The target is a type VI secretion protein.

Target sequence: MKCLLMPFLALIVSGAYAQTLPDLTSFSEQQIFENWVQNRCIGKIADSKSLKDDAIASAAAWLEASNQPAGNFETADKVIDNLLNEKPGGNAPVGYQVLKCSLIANSDAIRSLGVQK

Starting minibinder sequence: SEEHKRILGEFREIIKDLTGSTEAAETKLGLTDLLKGMYQSPEATEAQKAVIEQIKGKMLEVATALHEGSPTTEAHRGEALALIDKLLGM

Here is the predicted structure of the unmutated complex.
Amino acid sequence: MKCLLMPFLALIVSGAYAQTLPDLTSFSEQQIFENWVQNRCIGKIADSKSLKDDAIASAAAWLEASNQPAGNFETADKVIDNLLNEKPGGNAPVGYQVLKCSLIANSDAIRSLGVQK
Amino acid sequence: SEEHKRILGEFREIIKDLTGSTEAAETKLGLTDLLKGMYQSPEATEAQKAVIEQIKGKMLEVATALHEGSPTTEAHRGEALALIDKLLGM
């Protein structure tokens, strides 16, 4: 009977858990692009003025954080509009607009537009 | 580029007449996109880049003031327009 006793000498880096949110510039360009798409989409579908304005401003912040060409975001804006006219795939509930924005941000159409790193 | 400056002039005219906070947020988003193209241009000088950063900050203040219904809206609008005019002349 071979006991493969790896001692649990996990070098746990005992750091204090950070209580701050990540810096916008710490995200990859692909993550920034997807977050931009999600926020832009929410800004298009939100009914409340407060949420709509916040989402549009948030999209602008992600755009500022990106080094991608501005044209990529212009193209993505049109793709968002087109996909908002589509029904969610599979068993996803129809009418959940926030869910739809998440699906759009993770769609192949959007992923193929962004700079992949 | 001259095309960027032409489009910047169109944003200048839109900003003059902004009254709604949502329209201001959309204008800021579109202007940010234009300014990104200008910033990324190989011809952009460091002086132009500095003014671009000032415009982005001032437009945030305009959009915030319109969202809050602040009495400072016209002061921020005027400052944003002055910075845009400065960039157009560079």

The structures and binding effects described here may be plausible, but all are computed and none is measured.

## Variant 1: D33I

D33I replaces Asp33 on binder helix 2, which lies against the similarly charged target Glu74. This makes for a far better predicted binder, and it becomes the reference for subsequent comparison. Ile33 packs against target Leu63 and Glu74, and binder Lys56 gains a salt bridge to target Glu64. Trading charge repulsion for nonpolar packing probably explains the gain.

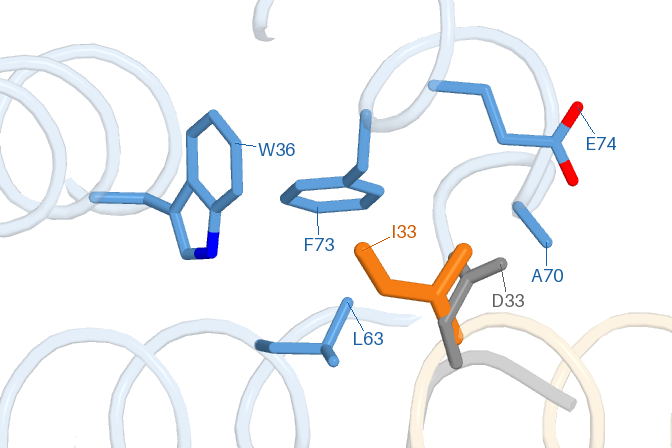
D33I is shown with the old side chain gray, the new one orange, and target Trp36, Leu63, Ala70, Phe73 and Glu74 blue. Throughout, dashed lines are the polar contacts of just the one model drawn; only those that persist from model to model count as bonds in the text.

## Variant 2: G20D

Gly20 sits in a binder loop and has no lasting contact with the target. If we introduce G20D, we see tighter predicted binding, so the replacement joins the reference. Asp20 forms a salt bridge with target Lys49, and binder Thr22 gains a hydrogen bond to the same lysine. Both interactions may help secure this edge of the interface.

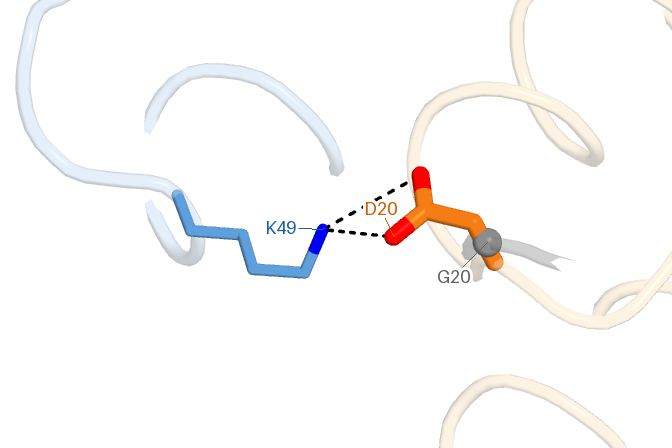
G20D is shown beside target Lys49.

## Variant 3: T22V

Thr22 on binder helix 2 hydrogen-bonds to target Lys49 and Asp53 and rests against Lys52. Carrying T22V, the binder is predicted to bind worse than the reference, so Thr22 stays. Val22 touches both lysines but makes neither hydrogen bond. Since valine is about the size of threonine, the missing hydroxyl is the likely cause.

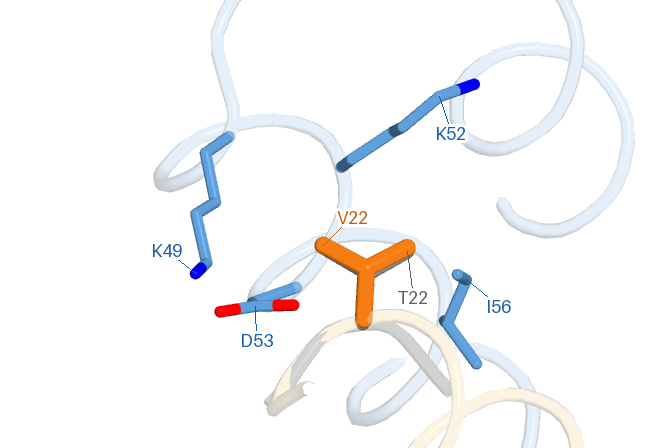
T22V is shown with target Lys49, Lys52, Asp53 and Ile56.

## Variant 4: E26D

E26D shortens Glu26 on binder helix 2, which forms a salt bridge with target Arg40 and packs against Ile56. The variant's predicted binding falls far below that of the reference. Asp26 keeps the bridge but loses Ile56, suggesting that glutamate's extra methylene matters even when the charge is preserved.

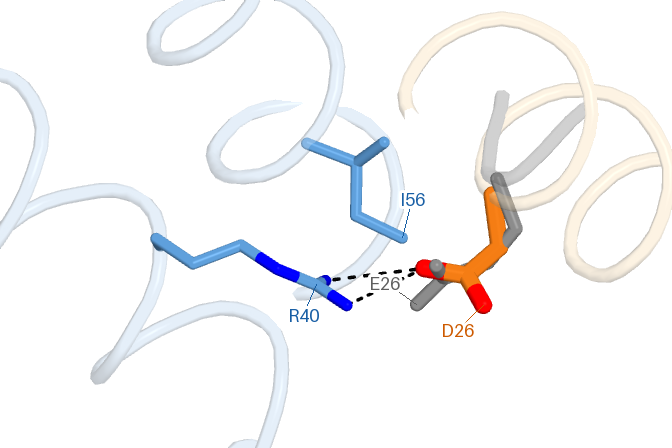
E26D is shown with target Arg40 and Ile56.

## Variant 5: T22M

T22M replaces binder Thr22, the hydrogen-bond partner of target Lys49 and Asp53. Against the target, this makes for a far worse predicted binder. Met22 touches target Lys49 and Lys52 but loses both bonds. Binder Ser21 also loses its bond to target Asp53, while at target Glu64, binder Thr32 loses contact and binder Glu53 brings a like charge close. This wider disturbance may explain why methionine costs more than valine.

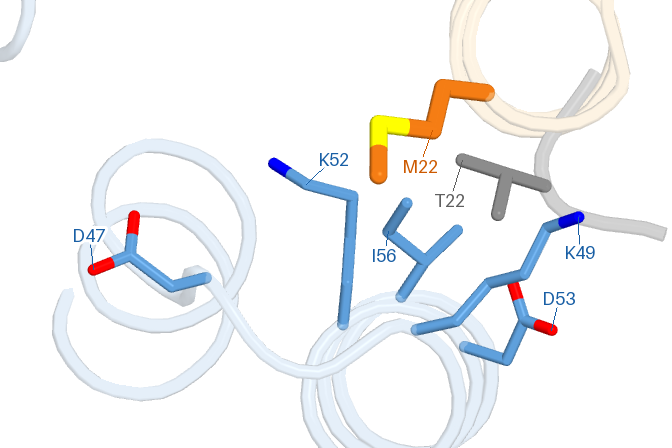
T22M is shown with target Asp47, Lys49, Lys52, Asp53 and Ile56.

## Variant 6: T22N and I33E

Binder Thr22 bonds to target Lys49 and Asp53, and binder Ile33 contacts target Leu63 and Glu74. If we introduce T22N and I33E, we see much looser predicted binding. Asn22 still bonds to Asp53 and reaches the Lys49 backbone. Glu33 bonds to the Glu74 backbone but loses Leu63 and puts two negative charges together. That repulsion is a plausible cause, though neither replacement is tested alone.

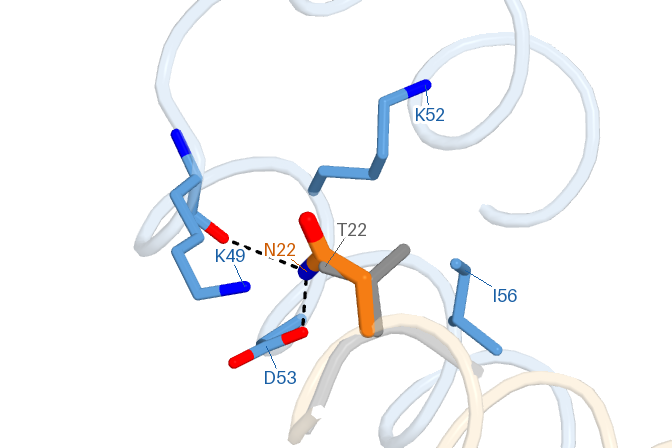
T22N is shown with target Lys49, Lys52, Asp53 and Ile56.

## Variant 7: I33W

I33W enlarges the binder side chain that meets target Leu63 and Glu74. Carrying it, the binder is expected to bind worse than the reference. Trp33 keeps those contacts, adds target Trp36, Phe73 and Asp77, and bonds to the Ala70 backbone. However, binder Glu26 loses its salt bridge to target Arg40. Accommodating the large ring may cost more than the added contacts return.

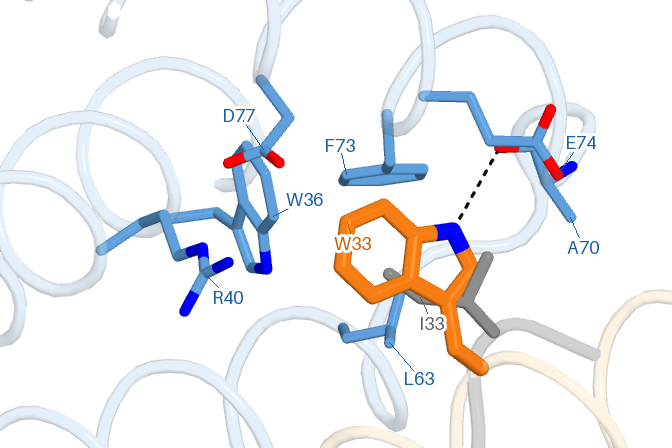
I33W is shown with target Trp36, Arg40, Leu63, Ala70, Phe73, Glu74 and Asp77.

## Variant 8: E26W

E26W puts an aromatic ring where binder Glu26 pairs with target Arg40 and touches Ile56. The variant's computed binding underperforms the reference by a wide margin. Its placement on the target is too uncertain to assign contacts, although tryptophan cannot supply the charge that the salt bridge requires.

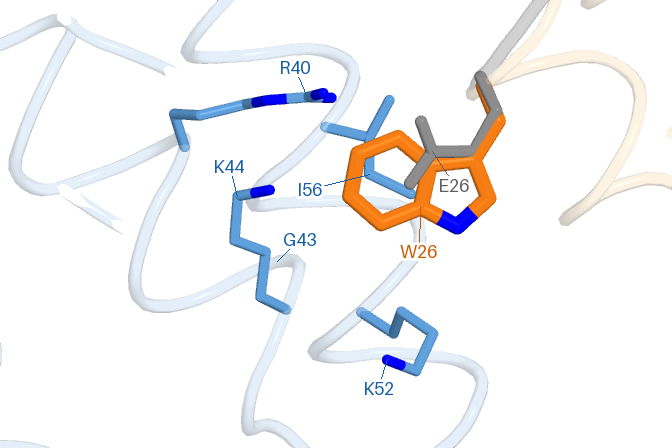
E26W is shown with target Arg40, Gly43, Lys44, Lys52 and Ile56.

## Variant 9: Q40R

Gln40 on binder helix 2 hydrogen-bonds to the backbone of target Gln68 and Ala70 and lies against Pro69. Q40R makes for a far worse binder in the predictions. Binder Arg40 bonds to the backbone of target Asn67 and Gln68, giving up Pro69 and Ala70. Glutamine's length and amide group seem better matched to this target loop.

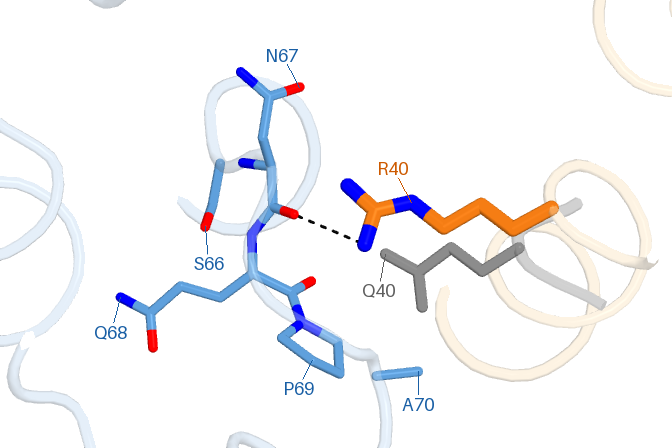
Q40R is shown with target Ser66, Asn67, Gln68, Pro69 and Ala70.

## Variant 10: I33D

Binder Ile33 rests against target Leu63 and Glu74. If we restore the starting residue with I33D, we see much looser computed binding. Asp33 loses Leu63 and again sets its charge beside Glu74, supporting the interpretation of variant 1, now with binder Asp20 present.

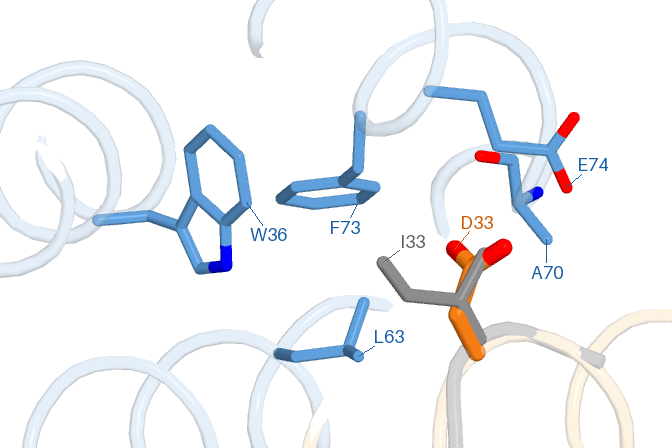
I33D is shown with target Trp36, Leu63, Ala70, Phe73 and Glu74.

## Variant 11: G37N and K56D

Gly37 on binder helix 2 only grazes target Ala70, while Lys56 on binder helix 3 forms a salt bridge with target Glu64. Carrying G37N and K56D, the binder is predicted to bind far worse than the reference. Asn37 contacts Ala70 and bonds to target Glu74. Asp56 faces Glu64 with a like charge, and binder Lys28 takes over the bridge. The charge reversal is a likely liability, but its effect cannot be separated from that of G37N.

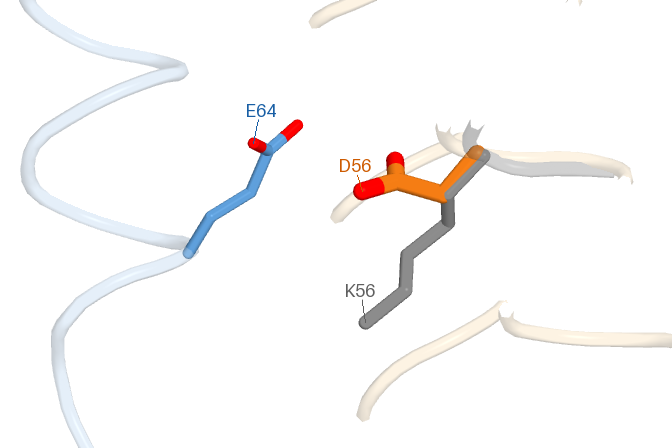
K56D is shown beside target Glu64.

## Variant 12: I33V and K56T

I33V trims the binder side chain touching target Leu63 and Glu74, and K56T replaces the lysine paired with target Glu64. The variant's modelled binding underperforms the reference. Both new residues keep their packing partners, and the Glu64 salt bridge passes to binder Lys28. The loss could reflect valine's smaller surface, the missing charge at position 56, or both.

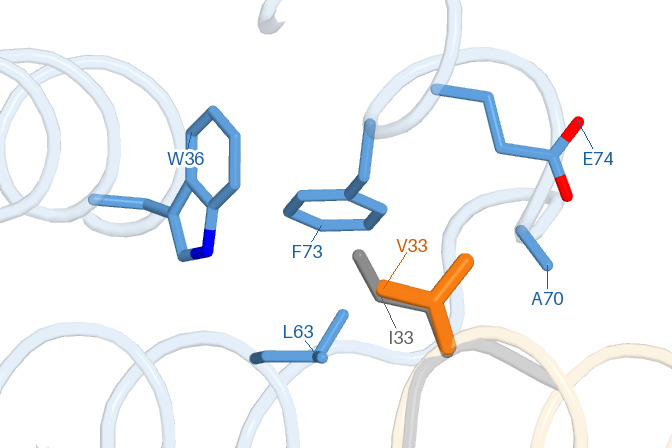
I33V is shown with target Trp36, Leu63, Ala70, Phe73 and Glu74.

## Variant 13: Q40L

Q40L replaces binder Gln40, whose amide bonds to the backbone of target Gln68 and Ala70. Against the target, this makes for a much poorer predicted binder. Leu40 only brushes Gln68 and has no side-chain group for hydrogen bonding. A new salt bridge from binder Lys28 to target Glu64 apparently cannot compensate.

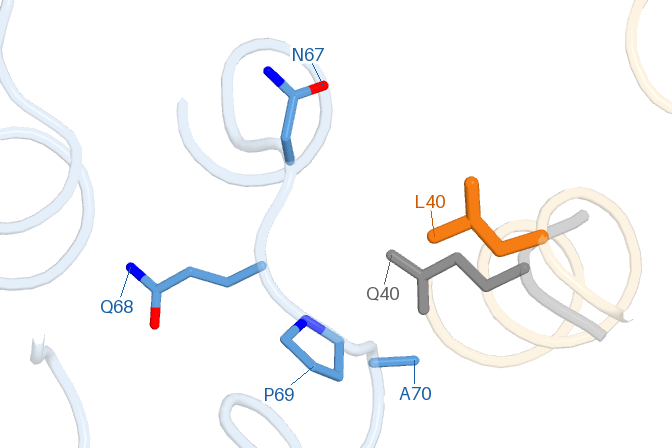
Q40L is shown with target Asn67, Gln68, Pro69 and Ala70.

## Variant 14: E46P

Glu46 on binder helix 3 makes no persistent contact with the target. If we introduce E46P, predicted binding holds about steady, and the reference keeps Glu46. Pro46 also stays clear of the target, which probably explains the tolerance, even though proline often disturbs helices.

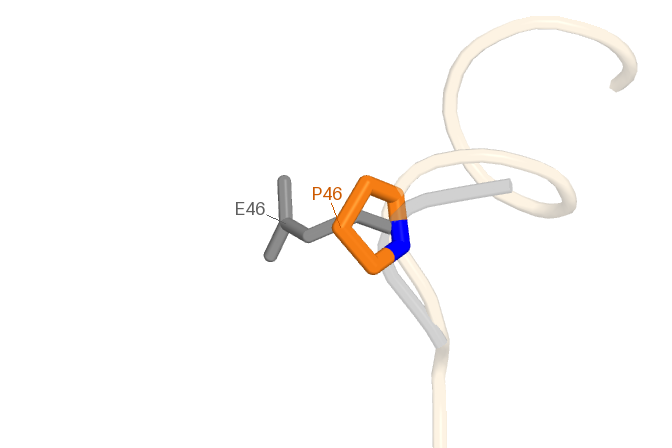
E46P is shown with no target residue near enough to draw.

## Variant 15: I7R and T32L

Ile7 on binder helix 1 has no stable target contact, while Thr32 on helix 2 touches target Leu63 and Glu64. Carrying I7R and T32L, the binder is predicted to bind better than the reference, and both replacements are carried forward. Arg7 forms a salt bridge with target Glu74, and Leu32 contacts only Glu64. The added charge pair is a plausible explanation, but either replacement could contribute.

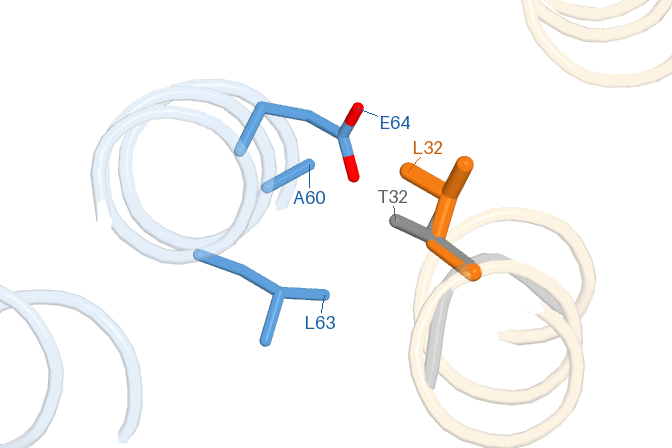
T32L is shown with target Ala60, Leu63 and Glu64.

## Variant 16: E26W

E26W is now made in the updated reference, where binder Glu26 still engages target Arg40 and Ile56. The variant's predicted binding falls far short of that reference. Trp26 lies against target Arg40, Gly43, Lys44 and Ile56 but forms no salt bridge. Binder Ser21 loses its bond to target Asp53, and binder Leu32 and Ile33 lose contact with target Glu64 and Phe73, respectively. Lost charge and added bulk probably both matter.

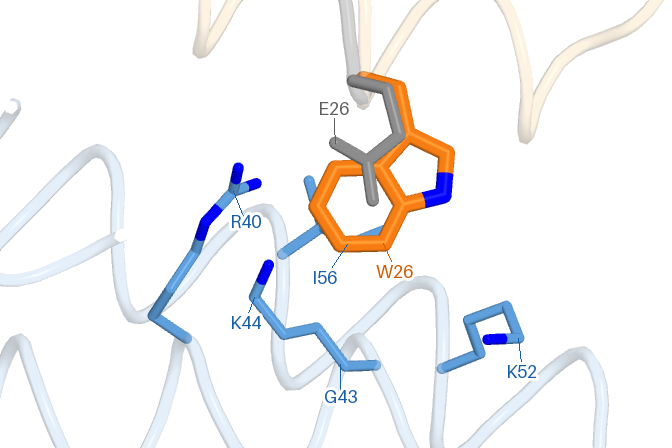
E26W is shown with target Arg40, Gly43, Lys44, Lys52 and Ile56.

## Variant 17: H67S

His67 on binder helix 3 makes only glancing contact with target Asp53. H67S makes for an essentially unchanged binder in the predictions, and the reference keeps His67. Ser67 has no regular target contact, and binder Leu32 no longer touches target Glu64. Neither lost contact appears to count for much here.

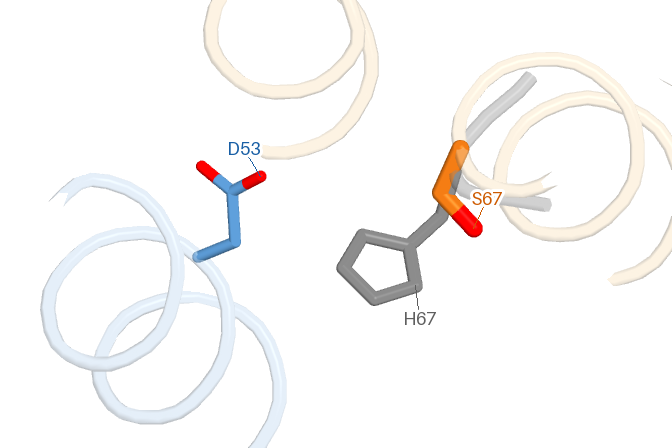
H67S is shown beside target Asp53.

## Variant 18: L29F

Leu29 on binder helix 2 nestles among target Arg40, Ile56, Ala59 and Ala60. If we introduce L29F, we see much looser predicted binding. Phe29 gains target Trp36 but loses Ile56, and binder Ile33 parts from target Phe73. The rigid ring likely fits this patch less well than leucine and unsettles the neighbouring packing.

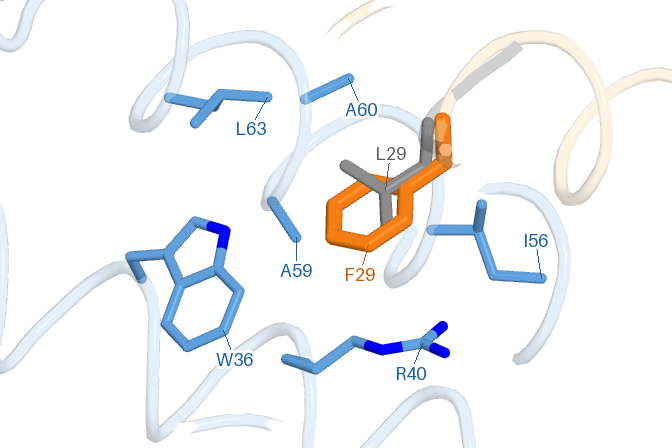
L29F is shown with target Trp36, Arg40, Ile56, Ala59, Ala60 and Leu63.

## The resulting design

Variant 15 is the best of the series. It carries I7R, G20D, T32L and D33I and is predicted to bind far better than the starting design, with a confidently modelled interface.

Final sequence: SEEHKRRLGEFREIIKDLTDSTEAAETKLGLLILLKGMYQSPEATEAQKAVIEQIKGKMLEVATALHEGSPTTEAHRGEALALIDKLLGM

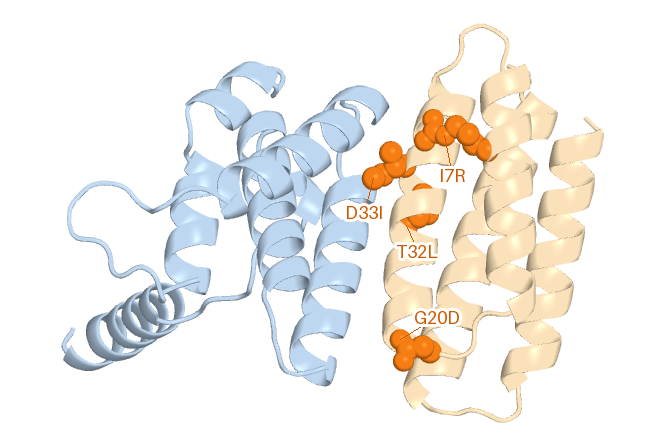
The final complex shows the target in pale blue and the binder in pale orange, with side chains that differ from the start as orange spheres.

## What the predictions favor

Binder helix 2 carries most of the interface. At its centre, the predictions favor medium-sized aliphatic side chains: Leu29 against target Ile56, Ala59 and Ala60, and Ile33 against target Leu63, Phe73 and Glu74. Binder Ala25 and Lys36 also contact the target, but no variant tests them.

Around this centre, they favor polar side chains of particular lengths. Binder Thr22 offers a hydroxyl to target Lys49 and Asp53, binder Glu26 reaches both target Arg40 and Ile56, and binder Gln40 bonds to the target backbone at Gln68 and Ala70. The best design also has complementary charges outside helix 2, pairing binder Asp20, Arg7 and Lys56 with target Lys49, Glu74 and Glu64, respectively, although only Asp20 is tested in isolation.

On the binder, the predictions disfavor an acid at position 33 and probably at 56, aromatic bulk at 26, 29 or 33, nonpolar replacements at 22 or 40, a shorter acid at 26, and arginine at 40. Touching more target residues brings no predicted benefit when it disrupts the salt bridges, hydrogen bonds and packing already in place.